Designing an antibody against a Klebsiella AraC family regulator

How do you hold a protein surface where greasy side chains sit right beside charges of both signs? Covering the greasy part is favorable, but every charge covered along with it loses water and needs a partner. That is the problem posed by our target, an AraC family transcriptional regulator from Klebsiella, or possibly one domain of it. Every structure and binding effect here is a plausible guess from computation, and none has been measured.

The target sequence: MQVLFDELPRQPQEHLQLPVSNHPKIRQMVTMMAEDPARWQTLSQWAAVFAMSERNLARLVVRETGLSFRRWRHQLQLILALQLLIRGQTVQQTAQALGYDSTTAFITMFKKGLGQTPGRYHGSLATTSQ

Our starting binder, an antibody Fv: VH: QVQLQHSGGGLEQPGGSLRISCAASGFLFFFYDMSWVRQAPGKGLQWVSTIQPGGGTAHYADSVRGRFTVSRDTSKNMVYLQMNSLRVEDTALYYCVKLGSPYDFWGQGTLVTVSS VL: DIQMTQSPATLSVSPGETVTLSCRASQSVDNYLAWYRHKAGQAPMILVSGAFNRASGAPARFSGSGYGTEFTLTITSLQSEDFAVYYCLQYYSPSLTFGQGTKVEVK

The predicted pose of the binder on its target:
């Protein structure tokens, strides 16, 4: 009798989704972080941009995305890192662009989020888009 | 340097189909809404459609809903507008537009002519 | 749908004058409002985004103001290239809406 093991773990990258919304403040945060991710790090900064309290902005983020601001930002940072790497930025350049003081801290964050090292993705769009 | 390069315009008959496209470079395409805007001869600017990032949610002006389909290919940095059931009123210069950031950028446009 | 209404429809002025163009939204668009100058034969040029942020490359004579439903574009010391059609655009919604345009023409 053969036992079937149909409970294989889901691939880690399948849980990594862009947290999009029709709400203009969410869309603006995404594009402003894409332009300058090192600058736009904290709920306090965004609250100032929108002239909102931190509490009200945090509630907006949960309502529109289903994620806390911290989890929303972290997921967006992973997607940003991936996009930079596949387009040819080095691991060091990507860490710096995201505002990490050390490349090692960035590598640790990236591996925890995606299950692979960032070096695996370097330049992959240029080599795989043919 | 942001670039939006158009292709695929031309002449078509009423009831026909045409696909126009826009190649994007110089920005992280993945994160931006991309829009089509048109201007018919002697008319103002008219929004046609928007495709959002991520899952690619699409929005359409009432005048094109059900006839036009906007799509994107993130791996190729391409935006497409499939135009079916074309009407004479669809004759216009069609612009690809990057929106939803501190800047907007407009392509040079491609002409679509619908006539017998 | 968010309706955008521009006024005046046409404005006849002399070079060097200062003008103010108006744009009204049918509902609040917060500050998600842009202004464009459109000269015949060219792609539209963005002048202002976020209601009051002058776009990169836009001349300093352009300034925008407003929030919610009422917006203005001010052009100081009109130049020859400023005789054109001006559009406001709301991008509060992914379903964008342009105003019908204001034509600025030589008196």
């Amino acid at each position: 009798m053969q036992v079937l093991f149909d409970e294989l773990p889901r691939q880690p990258q399948e849980h990594l989704q862009l947290p999009v919304s029709n709400h203009p403040k969410i869309r603006q945060m995404v594009t402003m972080m894409a332009e300058d991710p090192a600058r736009w790090q904290t709920l306090s900064q965004w609250a100032a941009v929108f002239a909102m309290s931190e509490r009200n902005l945090a509630r907006l983020v949960v309502r529109e995305t289903g994620l806390s601001f911290r989890r929303w930002r972290h997921q967006l940072q992973l997607i940003l890192a991936l996009q930079l790497l596949i387009r040819g930025q080095t691991v060091q350049q990507t860490a710096q662009a995201l505002g990490y003081d050390s490349t090692t801290a960035f590598i640790t964050m990236f591996k925890k989020g995606l299950g692979q090292t960032p070096g695996r993705y370097h330049g992959s769009l240029a080599t795989t888009s043919q | 340097q942001v670039q939006l390069q158009h292709s695929g315009g031309g002449l078509e008959q009423p009831g026909g189909s045409l696909r126009i496209s826009c190649a994007a470079s110089g920005f992280l395409f993945f994160f931006y809404d991309m829009s089509w805007v048109r201007q018919a001869p002697g008319k103002g600017l008219q929004w046609v459609s928007t495709i959002q990032p991520g899952g690619g949610t699409a929005h359409y002006a009432d005048s094109v809903r059900g006839r036009f389909t906007v799509s994107r290919d993130t791996s190729k940095n391409m935006v497409y507008l499939q135009m079916n059931s074309l009407r004479v009123e669809d004759t216009a210069l069609y612009y690809c537009v990057k929106l939803g950031s501190p800047y907007d950028f407009w392509g040079q446009g491609t002409l679509v002519t619908v006539s017998s | 749908d968010i309706q955008m209404t521009q006024s005046p429809a046409t404005l006849s002025v002399s070079p060097g004058e200062t003008v103010t163009l108006s744009c009204r939204a049918s509902q609040s668009v917060d500050n998600y409002l842009a202004w464009y100058r459109h000269k015949a034969g060219q792609a539209p040029m963005i002048l202002v985004s976020g209601a009051f942020n002058r776009a990169s490359g836009a001349p300093a004579r352009f300034s925008g103001s407003g929030y919610g439903t009422e917006f203005t574009l001010t052009i100081t010391s009109l130049q020859s290239e400023d005789f054109a059609v001006y559009y406001c655009l709301q991008y509060y919604s992914p379903s964008l809406t342009f105003g019908q345009g204001t034509k600025v023409e030589v008196k």

Residues are numbered sequentially along each chain, not by an antibody convention.

At the outset, heavy-chain L28, F30 and F31 cover a hydrophobic patch that includes target L18, I79, L80 and L84. Heavy-chain D33 pairs with target R27, and light-chain D30 with target K25. Each trial modifies the best design so far and is judged against it.

We begin with heavy-chain D33Q, and predicted binding drops sharply. The aspartate, in CDR-H1, makes a salt bridge with target R27, whereas neutral glutamine only grazes it. Heavy-chain Q52 also loses its hydrogen bond to the backbone of target S21, and light-chain P94 loses its packing on R27. The charge pair seems to organize its surroundings, and we keep the aspartate.

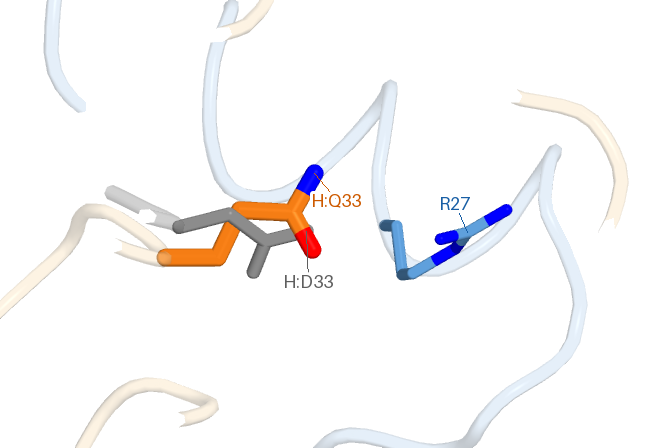
Heavy-chain D33Q beside target R27, with the old side chain in gray, the new one in orange and the target in blue. In every panel, a dashed line is a polar contact in that particular model; only those that persist from model to model count as bonds in the text.

In the heavy-chain D33S + light-chain Y92F variant, the modeled hold on the target is far weaker. Serine gives up the charge that pairs with R27. Light-chain Y92, in CDR-L3, ordinarily rests on target P24 and hydrogen-bonds to R27 through its backbone, which phenylalanine could do in principle. I suspect the missing charge, but the variant has no reliable pose to inspect, and we discard both swaps.

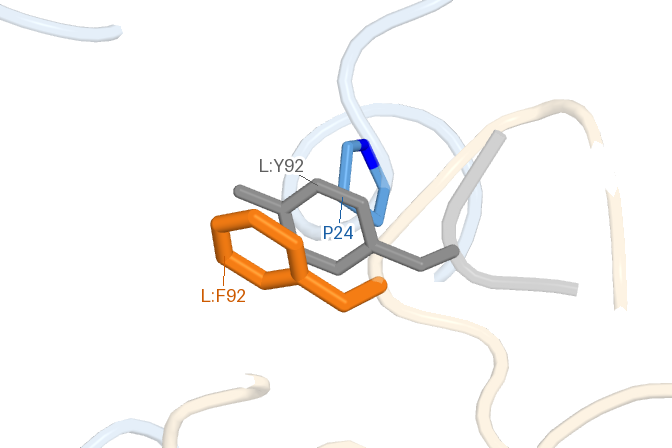
Light-chain Y92F with target P24.

Next comes heavy-chain D33S + G54R, which appears to impair predicted binding severely. Again the aspartate is gone, and again no trustworthy pose emerges. G54, in CDR-H2, just brushes target L18 and V20, an unpromising place for a large cation. We cannot judge the arginine separately, and neither swap stays.

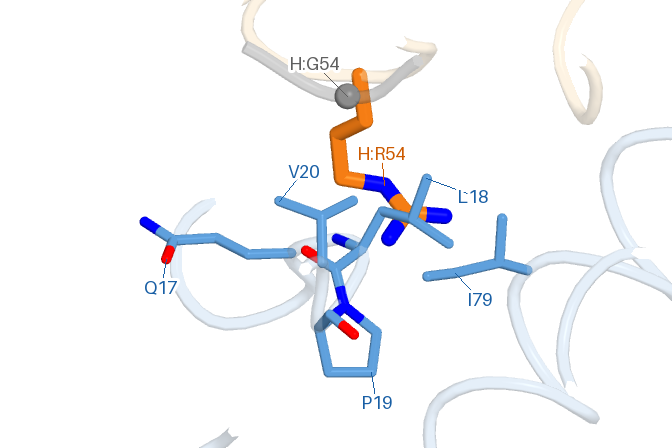
Heavy-chain G54R, laid onto the earlier design's pose, near target L18, V20 and I79.

The light-chain P94L variant is expected to gain affinity. Proline and leucine at this CDR-L3 position both pack on target N22 and R27, while heavy-chain S101 picks up contact with target M32. Leucine may fit better or let the loop relax, though the contacts do not settle why. This becomes the best design so far.

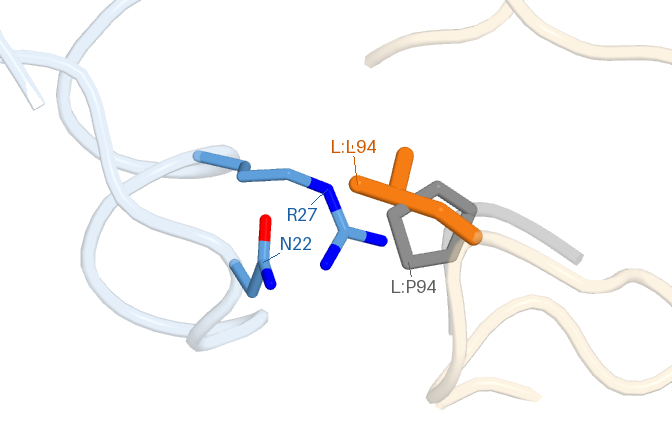
Light-chain P94L with target N22 and R27.

With light-chain Y32F, the computed bond with the target is about as strong as before. This CDR-L1 ring lies on target P24, K25 and Q28. Removing its hydroxyl costs a hydrogen bond to Q28 but preserves the packing, and heavy-chain S101 gains contact with target T31. That exposed-looking hydrogen bond may be worth little, but with nothing gained overall, tyrosine stays.

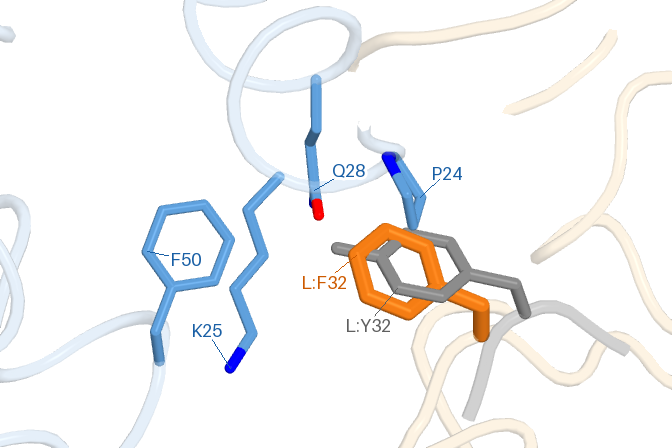
Light-chain Y32F with target P24, K25, Q28 and F50.

After heavy-chain Q52N + light-chain Y32F, predicted binding deteriorates. The phenylalanine packs as it did alone, when it was harmless, so suspicion falls on Q52N in CDR-H2. Glutamine hydrogen-bonds to target N22 and the S21 backbone. Asparagine, one carbon shorter, makes neither bond, presumably for lack of reach. Heavy-chain S101 also leaves target M32. A new salt bridge from heavy-chain K98 to target E35 and added packing on target A34 do not compensate, so we drop the pair.

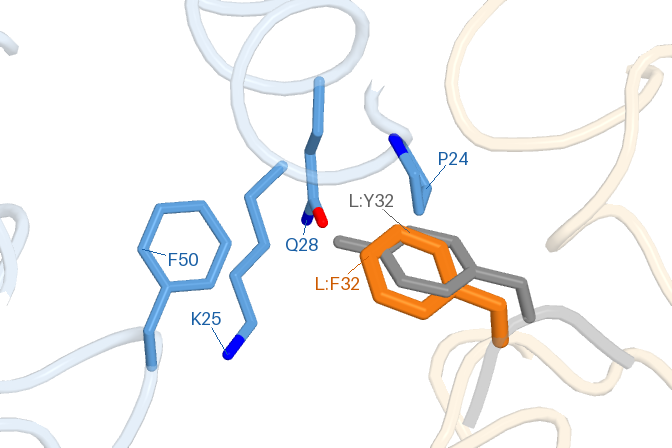
Light-chain Y32F, in the variant with heavy-chain Q52N, near target P24, K25 and Q28.

Given heavy-chain Y32K + S101E, modeled binding falls. In CDR-H1, lysine keeps the tyrosine's packing on target T31 and E35 and replaces its hydrogen bond to E35 with a salt bridge. In CDR-H3, glutamate touches target M32 as serine did. The contacts alone do not explain the loss. Perhaps the ring covers the helix better, or the new acid is uncomfortable near M32 and E35. Neither swap is kept.

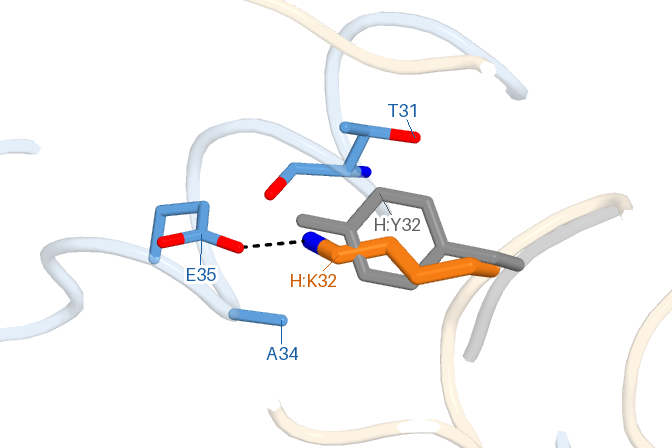
Heavy-chain Y32K with target T31, A34 and E35.

In the light-chain S93T variant, the predicted hold is essentially unchanged. Both residues scarcely reach target R27 from CDR-L3, so the extra methyl group probably has nothing to press against. We stay with serine.

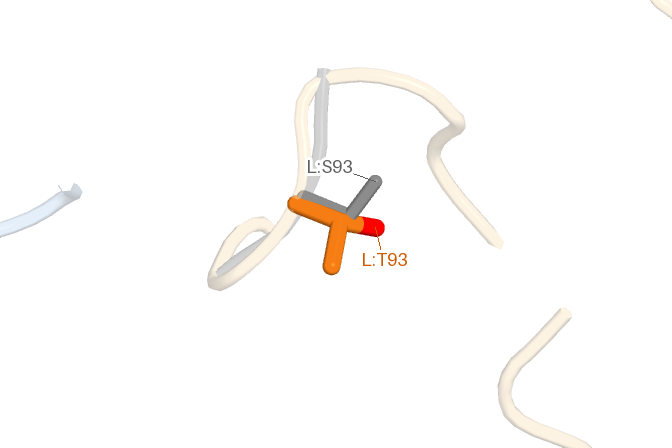
Light-chain S93T, with no target residue close enough to draw.

Now take heavy-chain P53A + S101Y, which appears to enhance predicted binding. Where serine packs only on target M32, tyrosine spreads over T31, M32 and E35, and its backbone hydrogen-bonds to T31. Heavy-chain Y32 adds contact with target A34. Meanwhile, in CDR-H2, alanine gives up proline's packing on target L18 and only skims L18 and V20. Broader coverage of the helix could help, and so could a freer loop. We cannot divide the credit, and both swaps enter the best design so far.

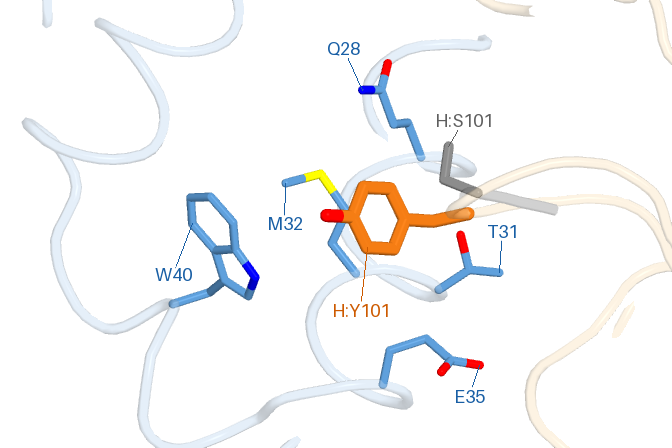
Heavy-chain S101Y with target T31, M32 and E35.

The heavy-chain Q52W + A53E variant is expected to lose a great deal of affinity. Tryptophan trades glutamine's hydrogen bond to target N22 for packing on R27, and glutamate brings a charge against the greasy target L18. Light-chain Y91 and Y92 both lose their backbone hydrogen bonds to R27. Crowding the arginine and burying an acid are both plausible causes, and we leave both swaps behind.

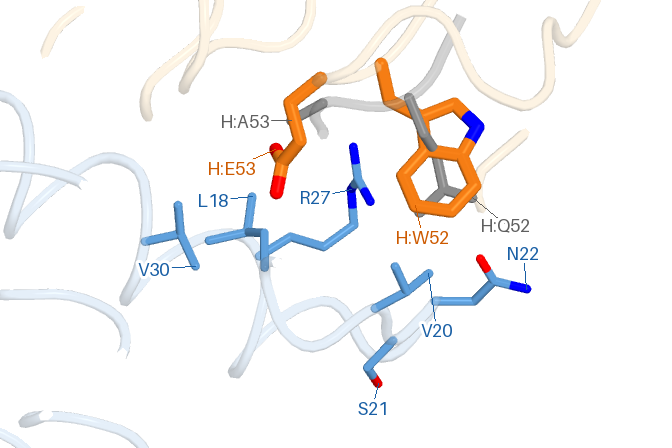
Heavy-chain Q52W + A53E with target L18, N22 and R27.

With heavy-chain F30L + Y101S, the computed bond is about as strong as in the best design so far. Leucine keeps contact with target Q83 but loses L18 and I79. Serine lets go of target E35, yet still packs on T31 and M32 and retains the backbone hydrogen bond. So that bond does not require tyrosine, and we should hesitate to credit the ring for the earlier gain. We keep both aromatics.

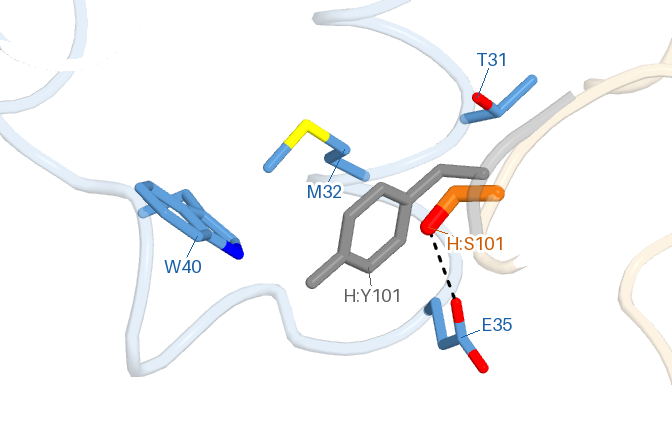
Heavy-chain Y101S with target T31, M32 and E35.

After heavy-chain G100M + P102K, predicted binding worsens. In CDR-H3, glycine brushes target T31 and proline rests on E35, but neither replacement finds a lasting contact. Between them, heavy-chain Y101 shifts toward target Q28, losing its hydrogen bond to T31 and its packing on T31 and E35. Glycine and proline have unusual backbone preferences, so one or both probably shape this loop. They remain.

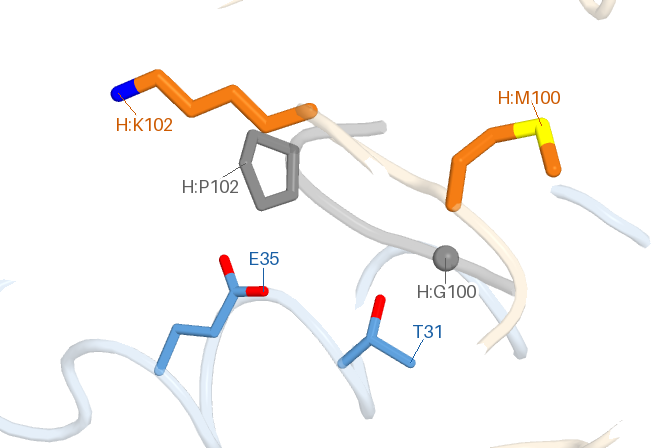
Heavy-chain G100M + P102K with target T31 and E35.

Given heavy-chain H59S + light-chain Y32D, modeled binding stays level. Position 59, in CDR-H2, loses only a faint contact with target N22. The aspartate gives up target Q28, still touches P24, and takes over the K25 salt bridge from light-chain D30, while light-chain N31 also bonds to K25. Light-chain Y92 leaves P24 and Y91 loses its bond to R27, but heavy-chain Q52 and the A53 backbone now engage that arginine. The exchanges seem to cancel, and we adopt neither swap.

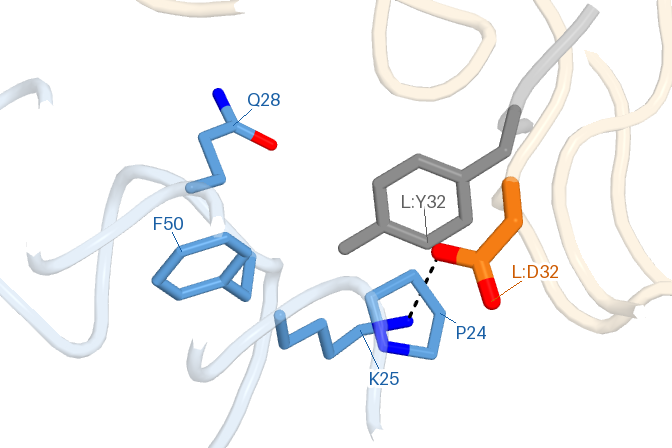
Light-chain Y32D with target P24, K25 and Q28.

In the heavy-chain F30I + light-chain Y32F variant, the predicted hold is much the same. Isoleucine, like leucine, keeps only target Q83. Phenylalanine again packs on target P24, K25 and Q28 without the hydrogen bond, and heavy-chain Y101 gains contact with target W40. Both positions look forgiving, and the best design so far stands.

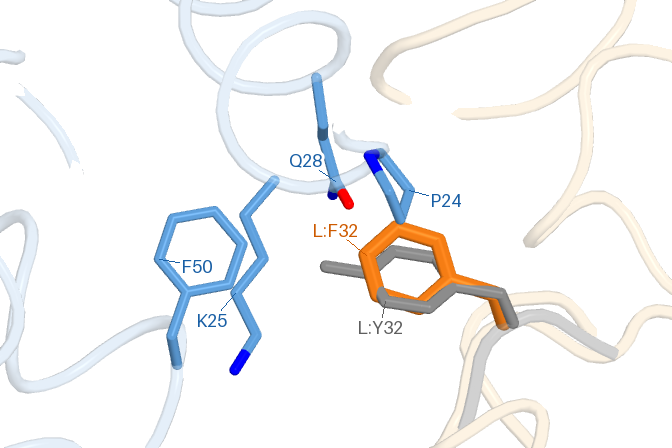
Light-chain Y32F, in the variant with heavy-chain F30I, near target P24, K25 and Q28.

The overall best therefore carries light-chain P94L and heavy-chain P53A + S101Y. It is predicted to bind far better than the starting design, with a confidently modeled interface.

Its sequence: VH: QVQLQHSGGGLEQPGGSLRISCAASGFLFFFYDMSWVRQAPGKGLQWVSTIQAGGGTAHYADSVRGRFTVSRDTSKNMVYLQMNSLRVEDTALYYCVKLGYPYDFWGQGTLVTVSS VL: DIQMTQSPATLSVSPGETVTLSCRASQSVDNYLAWYRHKAGQAPMILVSGAFNRASGAPARFSGSGYGTEFTLTITSLQSEDFAVYYCLQYYSLSLTFGQGTKVEVK

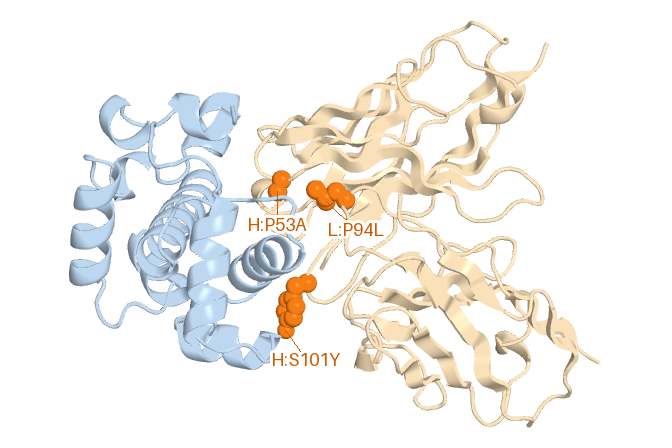
The final complex, with the target in pale blue, the binder in pale orange and the side chains that differ from the start as orange spheres.

So what does this target want? Above all, the predictions favor an acid at heavy-chain 33 facing target R27, since every variant without it fares far worse. Around that pair, they favor light-chain backbone bonds from positions 91 and 92, leucine at light-chain 94, and a glutamine at heavy-chain 52 long enough to reach target N22. Heavy-chain F31 fills the hydrophobic patch beside L28, though neither was varied, while position 30 tolerates smaller greasy residues. Along target T31 to E35, the favored arrangement is heavy-chain Y32 and a loop with G100 and P102 flanking tyrosine or possibly serine, accompanied by alanine at heavy-chain 53. Target K25 keeps an acidic partner, but which light-chain position supplies it seems flexible.

The predictions argue against neutralizing the partner of R27, shortening heavy-chain 52, combining bulk there with an acid beside target L18, or replacing the glycine and proline of CDR-H3 together. And a new salt bridge, however attractive it looks, is no promise of better predicted binding.